# Shaping a minibinder for a protease P domain

The target is the P/Homo B domain of Aeromonas extracellular serine protease, from Aeromonas sobria.

Target sequence: LPPLVQLPWQKINVTGSAAAIADVGNSPTSSTTRIATPLTVEAVQVMVSLDHQRLPDLLIELVSPAGTRSILLSPFNSLVGQSLDQQQLGFVRTKGLRDMRMLSNKFYGESAQGTWRLEVTDVANGTRQVSLLNRETRERTTLTERNNRQPGKLISWSLRVLGHDAN

Starting binder: SEEYYLGLPPDRFLRELRALADAPELNDAEARLALRAYVRAYGPGEGPKDPRFRRVLEAMQRRYAKSPAVAEYLDIILTTVFPPGH

All structures and outcomes here are computed predictions, with no experimental confirmation.

## Around target Glu42 and Trp9

What happens if the starting binder, our template until a variant improves on it, changes glutamate 2 to isoleucine, arginine 32 to tyrosine, arginine 36 to phenylalanine and threonine 80 to isoleucine? Both arginines form salt bridges with target Glu42, the glutamate hydrogen-bonds to target Tyr108, and the threonine rests against target Arg101, Met102 and Leu103.

Result: The variant is far less likely to bind, by the model, and has no reliable placement. Lost polar bonds may be responsible, but no single mutation can be blamed.

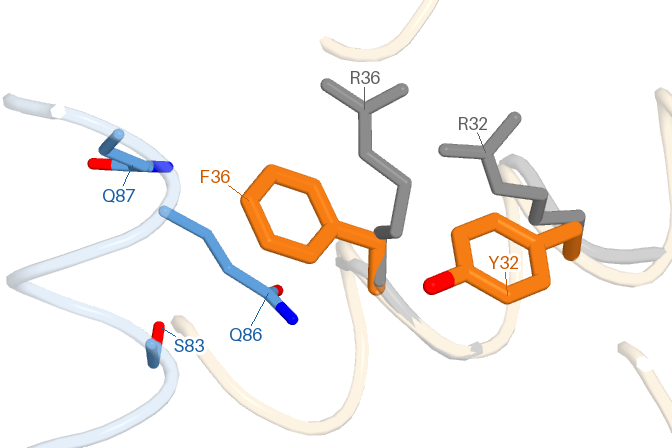
Arginine 32 to tyrosine and arginine 36 to phenylalanine, old binder overlaid on the new pose, with old side chains gray, new ones orange and target Ser83, Gln86 and Gln87 blue. Dashes in these pictures mark polar contacts in a single prediction; the discussion ignores those that don't recur across predictions.

What about proline 68 to isoleucine, in binder helix 5? The proline only grazes target Trp9.

Result: The modelled interaction is about the same, so the template stays. Isoleucine does lie against Trp9, suggesting that extra nonpolar contact here is worth little.

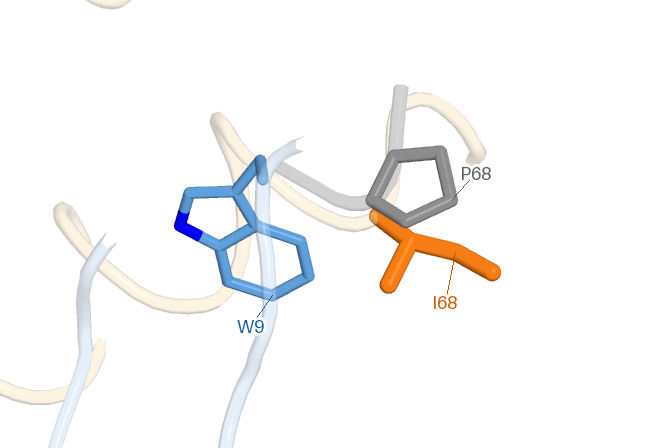
Proline 68 to isoleucine, beside target Trp9.

How does the binder respond to arginine 40 to serine, alanine 69 to valine, glutamate 72 to tyrosine and isoleucine 76 to valine? On the target, the arginine touches Asn105 and Tyr108, the alanine meets Trp9, the glutamate pairs with Lys11 and Arg160, and the isoleucine sits among Gln45, Leu103, Arg160 and Leu162.

Result: The modelled interaction gets much weaker, with no dependable pose. Removing salt bridges while shrinking a well-surrounded side chain is a plausible cause.

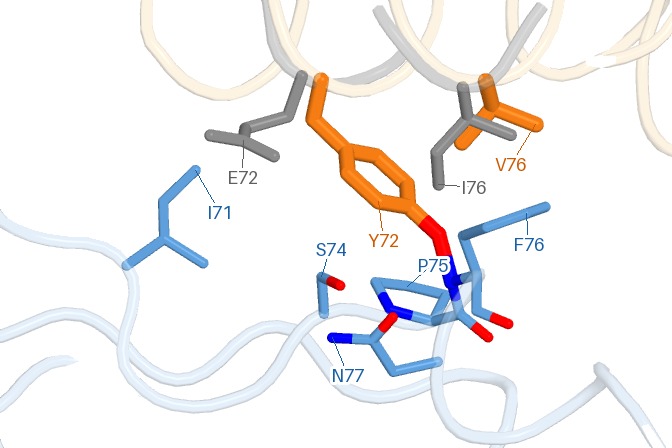
Glutamate 72 to tyrosine and isoleucine 76 to valine, overlaid in the new pose near target Ile71, Phe76 and Asn77.

## Helix 5 and the target's strands

What follows from tyrosine 73 to arginine? This binder tyrosine hydrogen-bonds to target Glu42 and leans on target Leu162.

Result: Binding becomes less likely, by the model. The binder sits differently, and its arginine finds no lasting partner. A charge complementary to Glu42 apparently cannot replace the ring and its hydroxyl.

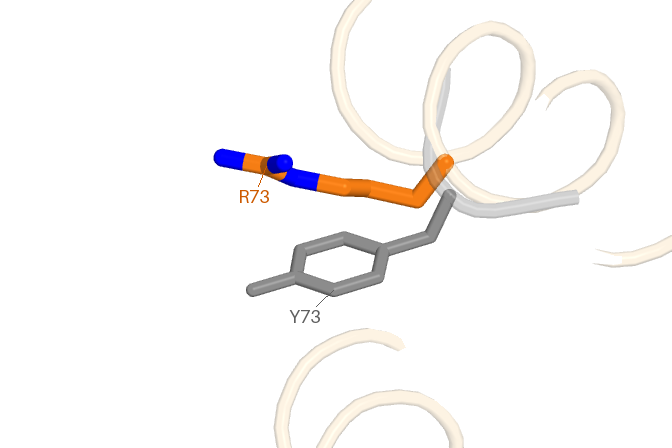
Tyrosine 73 to arginine, with the old binder overlaid on the new pose.

And tyrosine 73 to tryptophan, starting from those same contacts?

Result: The modelled interaction gets weaker. Tryptophan fits against target Glu42, Ala43 and Leu162, but the hydrogen bond disappears, and binder Val39 loses target Leu103. Both substitutions suggest that this site prefers a ring bearing a well-placed hydroxyl.

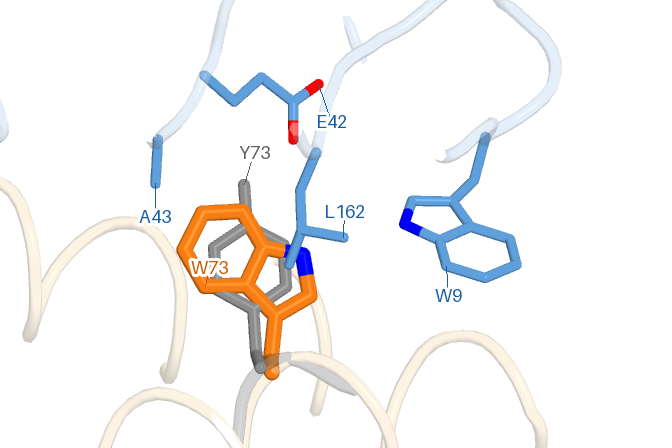
Tyrosine 73 to tryptophan, among target Trp9, Glu42, Ala43 and Leu162.

What does threonine 79 to valine do? The binder's threonine hydrogen-bonds to target Gln45 and touches target Arg101.

Result: This variant is less likely to bind, by the model. Valine keeps the Arg101 contact but cannot make the hydrogen bond. Since the two side chains are similar in size, the missing hydroxyl probably explains the loss.

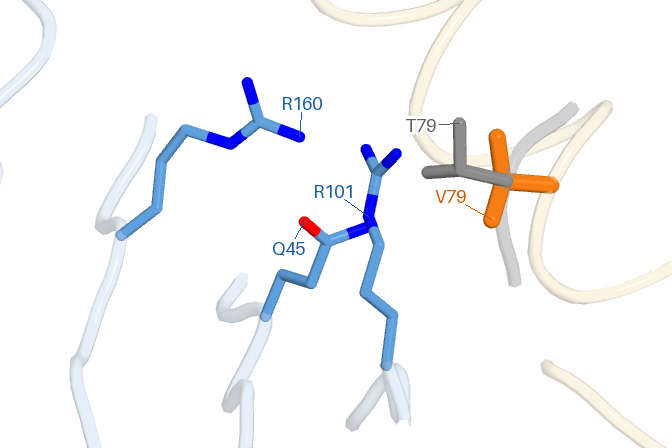
Threonine 79 to valine, with target Gln45, Arg101 and Arg160.

## Helix 3 and the following loop

Suppose the binder combines arginine 40 to valine, proline 44 to leucine, isoleucine 76 to serine and threonine 79 to alanine. The originals' target partners include, respectively, Tyr108, Ser104, Leu162 and Gln45. What would you expect?

Result: Predicted binding is far weaker, and the model cannot place the binder with confidence. Lost nonpolar bulk at 76 may contribute, as may the missing hydroxyl at 79.

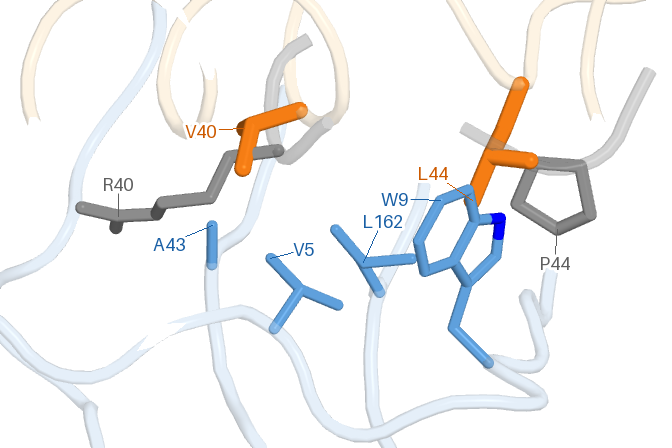
Proline 44 to leucine and arginine 40 to valine, overlaid in the new pose near target Val5, Trp9, Ala43 and Leu162.

What of glutamate 46 to tyrosine, at a binder loop position with no consistent target contact?

Result: The modelled interaction weakens. Tyrosine finds no steady partner either, yet the pose shifts, separating binder Glu2, Arg32 and Val39 from target Tyr108, Trp9 and Leu103, respectively. Local contacts do not explain the shift.

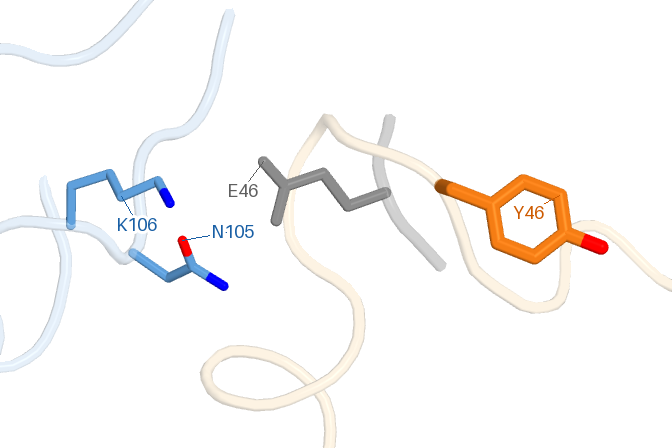
Glutamate 46 to tyrosine, with target Asn105 and Lys106.

How do glutamate 2 to valine, proline 44 to phenylalanine, glutamate 72 to valine and tyrosine 73 to glutamate fare together? On the target, the first bonds to Tyr108, the second touches Leu103 and Ser104, the third pairs with Lys11 and Arg160, and the fourth bonds to Glu42.

Result: By the model, binding is much less likely, and no trustworthy pose emerges. Lost polar partners and an acid introduced near target Glu42 could both matter.

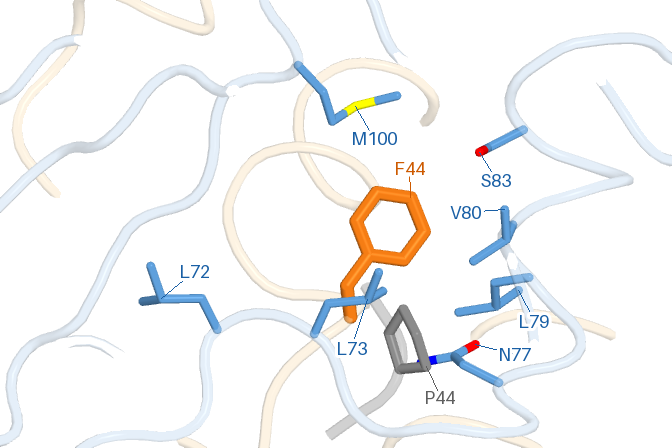
Proline 44 to phenylalanine, overlaid in the new pose near target Leu72, Leu73, Leu79 and Met100.

Where does arginine 36 to glutamine lead? The binder's arginine makes a salt bridge with target Glu42 and a hydrogen bond with target Tyr108.

Result: The modelled interaction gets weaker. Glutamine still touches Glu42 and bonds to Tyr108, so the positive charge is probably what is missed.

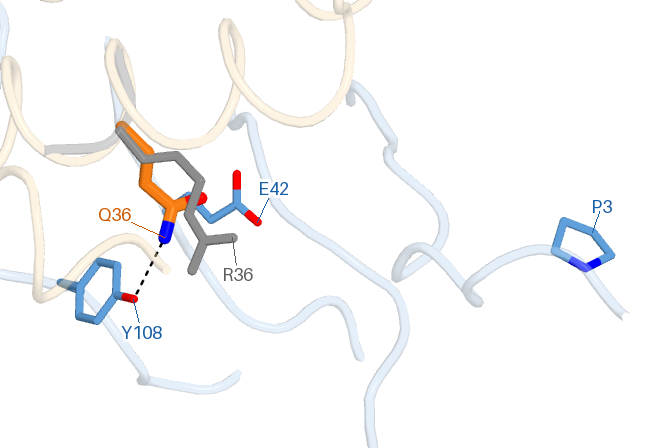
Arginine 36 to glutamine, with target Pro3, Glu42 and Tyr108.

## From target Leu103 across to Trp9

What happens with isoleucine 76 to methionine? The binder's isoleucine is surrounded by target Gln45, Leu103, Arg160 and Leu162.

Result: The variant is slightly more likely to bind, by the model, and becomes the template. Methionine keeps those neighbours and adds target Ala43 and Val44, probably because its longer, flexible chain reaches further.

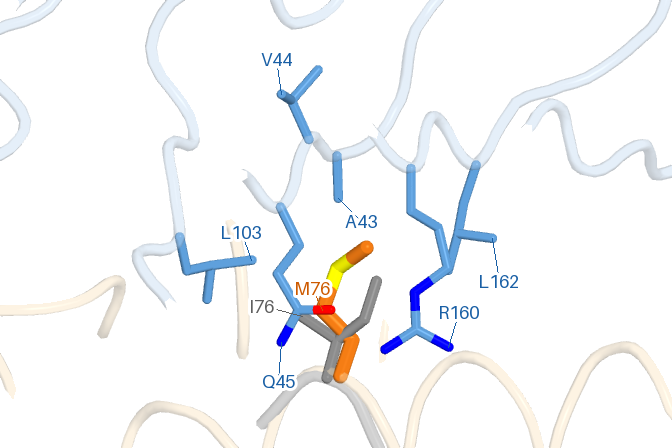
Isoleucine 76 to methionine, among target Ala43, Val44, Gln45, Leu103, Arg160 and Leu162.

And alanine 69 to valine, where the binder's methyl group meets target Trp9?

Result: Predicted binding weakens. Valine still touches Trp9, so the contacts offer no clear explanation. Its branched side chain may suit the helix less well than alanine does.

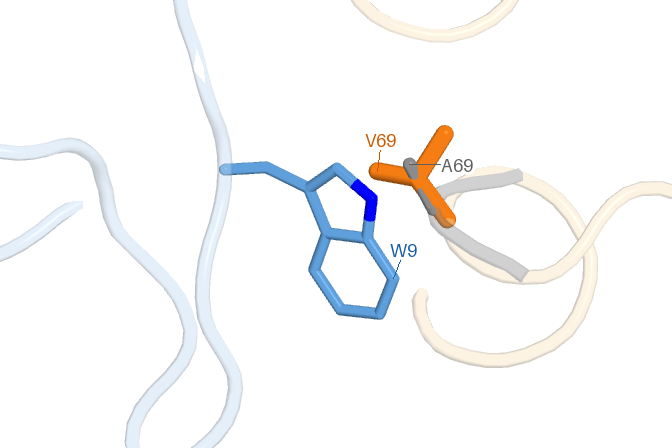
Alanine 69 to valine, beside target Trp9.

What if the binder takes alanine 29 to phenylalanine, arginine 32 to isoleucine, arginine 36 to tyrosine and tyrosine 73 to arginine? The alanine just brushes target Leu4, while the other three all engage target Glu42.

Result: The modelled interaction gets far weaker, leaving the placement uncertain. Replacing all of Glu42's polar partners at once is a likely reason, consistent with the single mutations at 36 and 73.

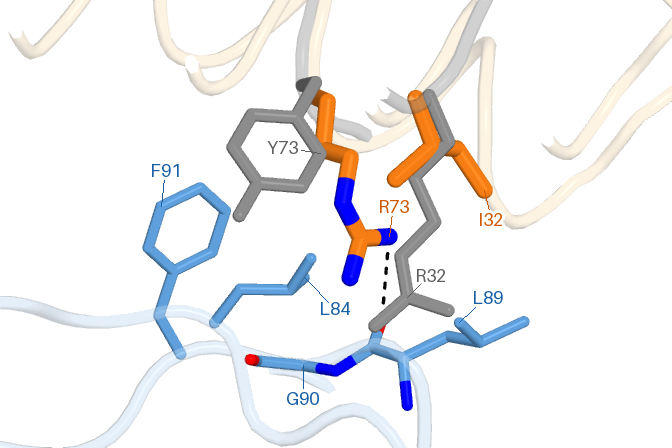
Arginine 32 to isoleucine and tyrosine 73 to arginine, overlaid in the new pose near target Leu84, Leu89 and Phe91.

How does proline 68 to valine fare? In this template, the binder's proline still only skims target Trp9.

Result: Binding is about as likely as before, by the model, and proline stays. Valine rests on Trp9, as isoleucine did, again without net benefit.

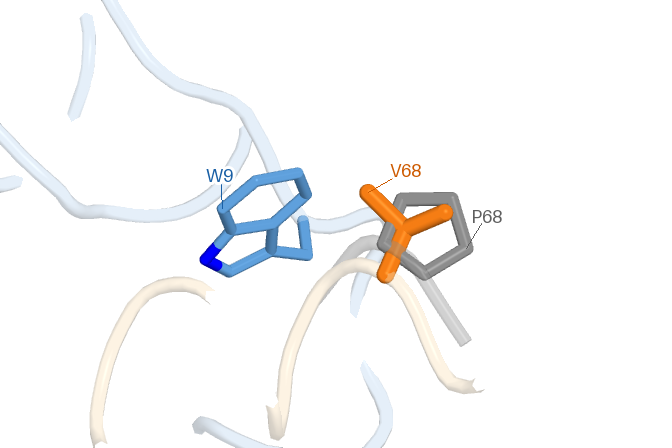
Proline 68 to valine, beside target Trp9.

What does arginine 32 to tyrosine do alone? The binder's arginine bonds to the backbone of target Leu7, lies against target Trp9 and forms a salt bridge with target Glu42.

Result: The modelled interaction gets stronger, and this variant becomes the template. Tyrosine packs against all three and hydrogen-bonds to Glu42. Its ring probably suits the nonpolar patch while its hydroxyl satisfies the acid. The first variant also carried this mutation, so a poor combination can conceal a useful change.

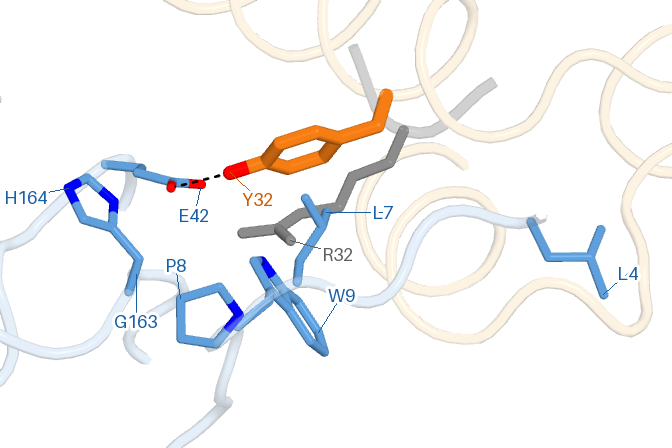
Arginine 32 to tyrosine, with target Leu7, Pro8, Trp9 and Glu42.

## Around target Asn105 and Lys106

What comes of valine 39 to isoleucine? The binder's valine touches target Leu103, and its backbone bonds to target Asn105.

Result: Predicted binding is essentially unchanged, and the template stays. Isoleucine keeps the backbone bond and trades Leu103 for target Ala43, which binder Met76 gives up. Contact seems merely redistributed.

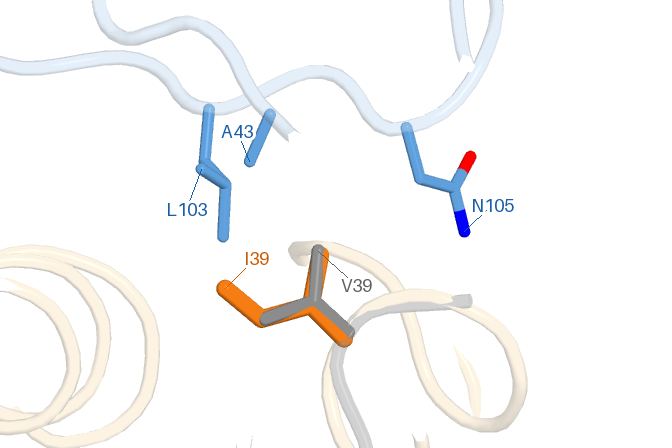
Valine 39 to isoleucine, with target Ala43, Leu103 and Asn105.

What if valine 39 to isoleucine comes with arginine 18 to glutamate, proline 44 to aspartate and proline 68 to glutamate? Binder Arg18 has no regular target partner, while the first proline brushes target Leu103 and Asn105 and the second grazes target Trp9.

Result: The modelled interaction holds about level, so nothing is carried forward. Binder Asp44 and Glu68 form salt bridges with target Lys106 and Lys11, respectively. Losses may offset these: binder Asp75 releases target Arg101, and binder Met76 leaves target Ala43 and Val44.

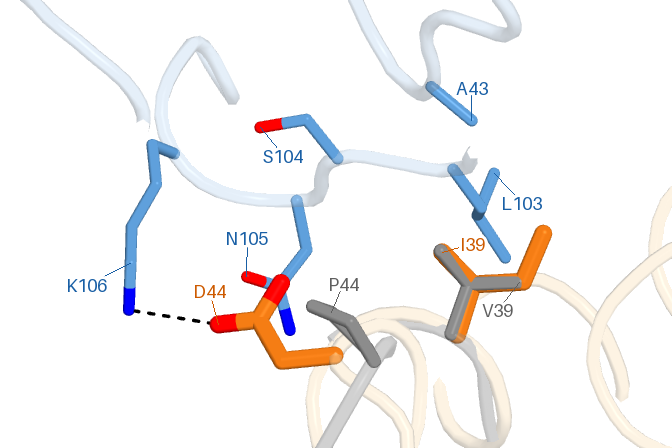
Valine 39 to isoleucine and proline 44 to aspartate, with target Ala43, Leu103, Asn105 and Lys106.

And if valine 39 to isoleucine and proline 44 to aspartate instead accompany threonine 80 to serine and histidine 86 to glutamine? The binder's threonine now bonds to target Gln45 and touches target Met102 and Leu103, while its histidine scarcely reaches target Gln82.

Result: This variant is more likely to bind, by the model, and all four mutations enter the template. Binder Ile39 touches both target Ala43 and Leu103, and binder Asp44 pairs with target Lys106. The serine keeps threonine's partners, while the glutamine has no steady one. The binder's unchanged Glu46 now meets target Leu73 and hydrogen-bonds to target Ser74. The loop may be better seated, but no mutation can take sole credit.

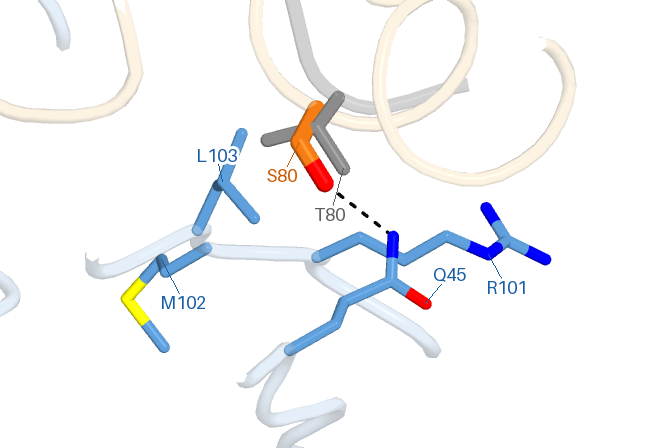
Threonine 80 to serine, with target Gln45, Arg101, Met102 and Leu103.

## The whole interface

That variant is the best overall, far more likely to bind than the starting design, by the model. It carries Tyr32, Ile39, Asp44, Met76, Ser80 and Gln86.

Final binder: SEEYYLGLPPDRFLRELRALADAPELNDAEAYLALRAYIRAYGDGEGPKDPRFRRVLEAMQRRYAKSPAVAEYLDMILTSVFPPGQ

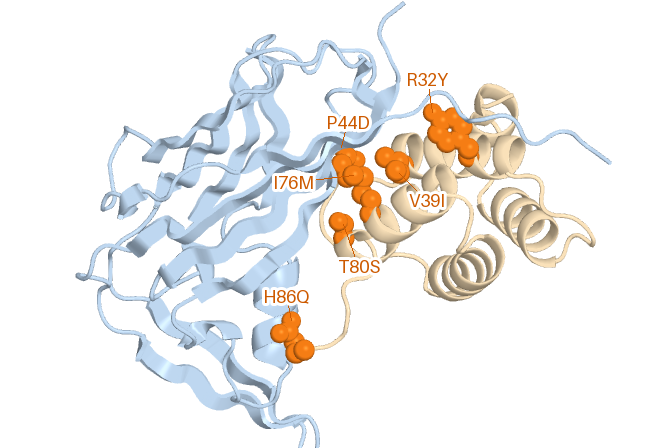
The final complex, with the target pale blue, the binder pale orange and side chains that differ from the start as orange spheres.

The predictions favor a binder whose helices 3 and 5 combine nonpolar packing with well-placed polar groups. Around target Glu42, they favor tyrosines at binder positions 32 and 73 and a positive charge at 36. Position 76 suits a long, flexible nonpolar chain against target Leu103 and Leu162, position 79 a hydroxyl for target Gln45, and position 69 a small residue beside target Trp9. In the favored design, binder acids at 44, 72 and 75 face target Lys106, Lys11 and Arg160, and binder Glu46 reaches target Ser74.

Larger nonpolar residues at binder position 68 bring no predicted gain. The predictions argue against tyrosine at 46, valine at 69, removing the hydroxyls at 73 or 79, and replacing several established polar contacts at once.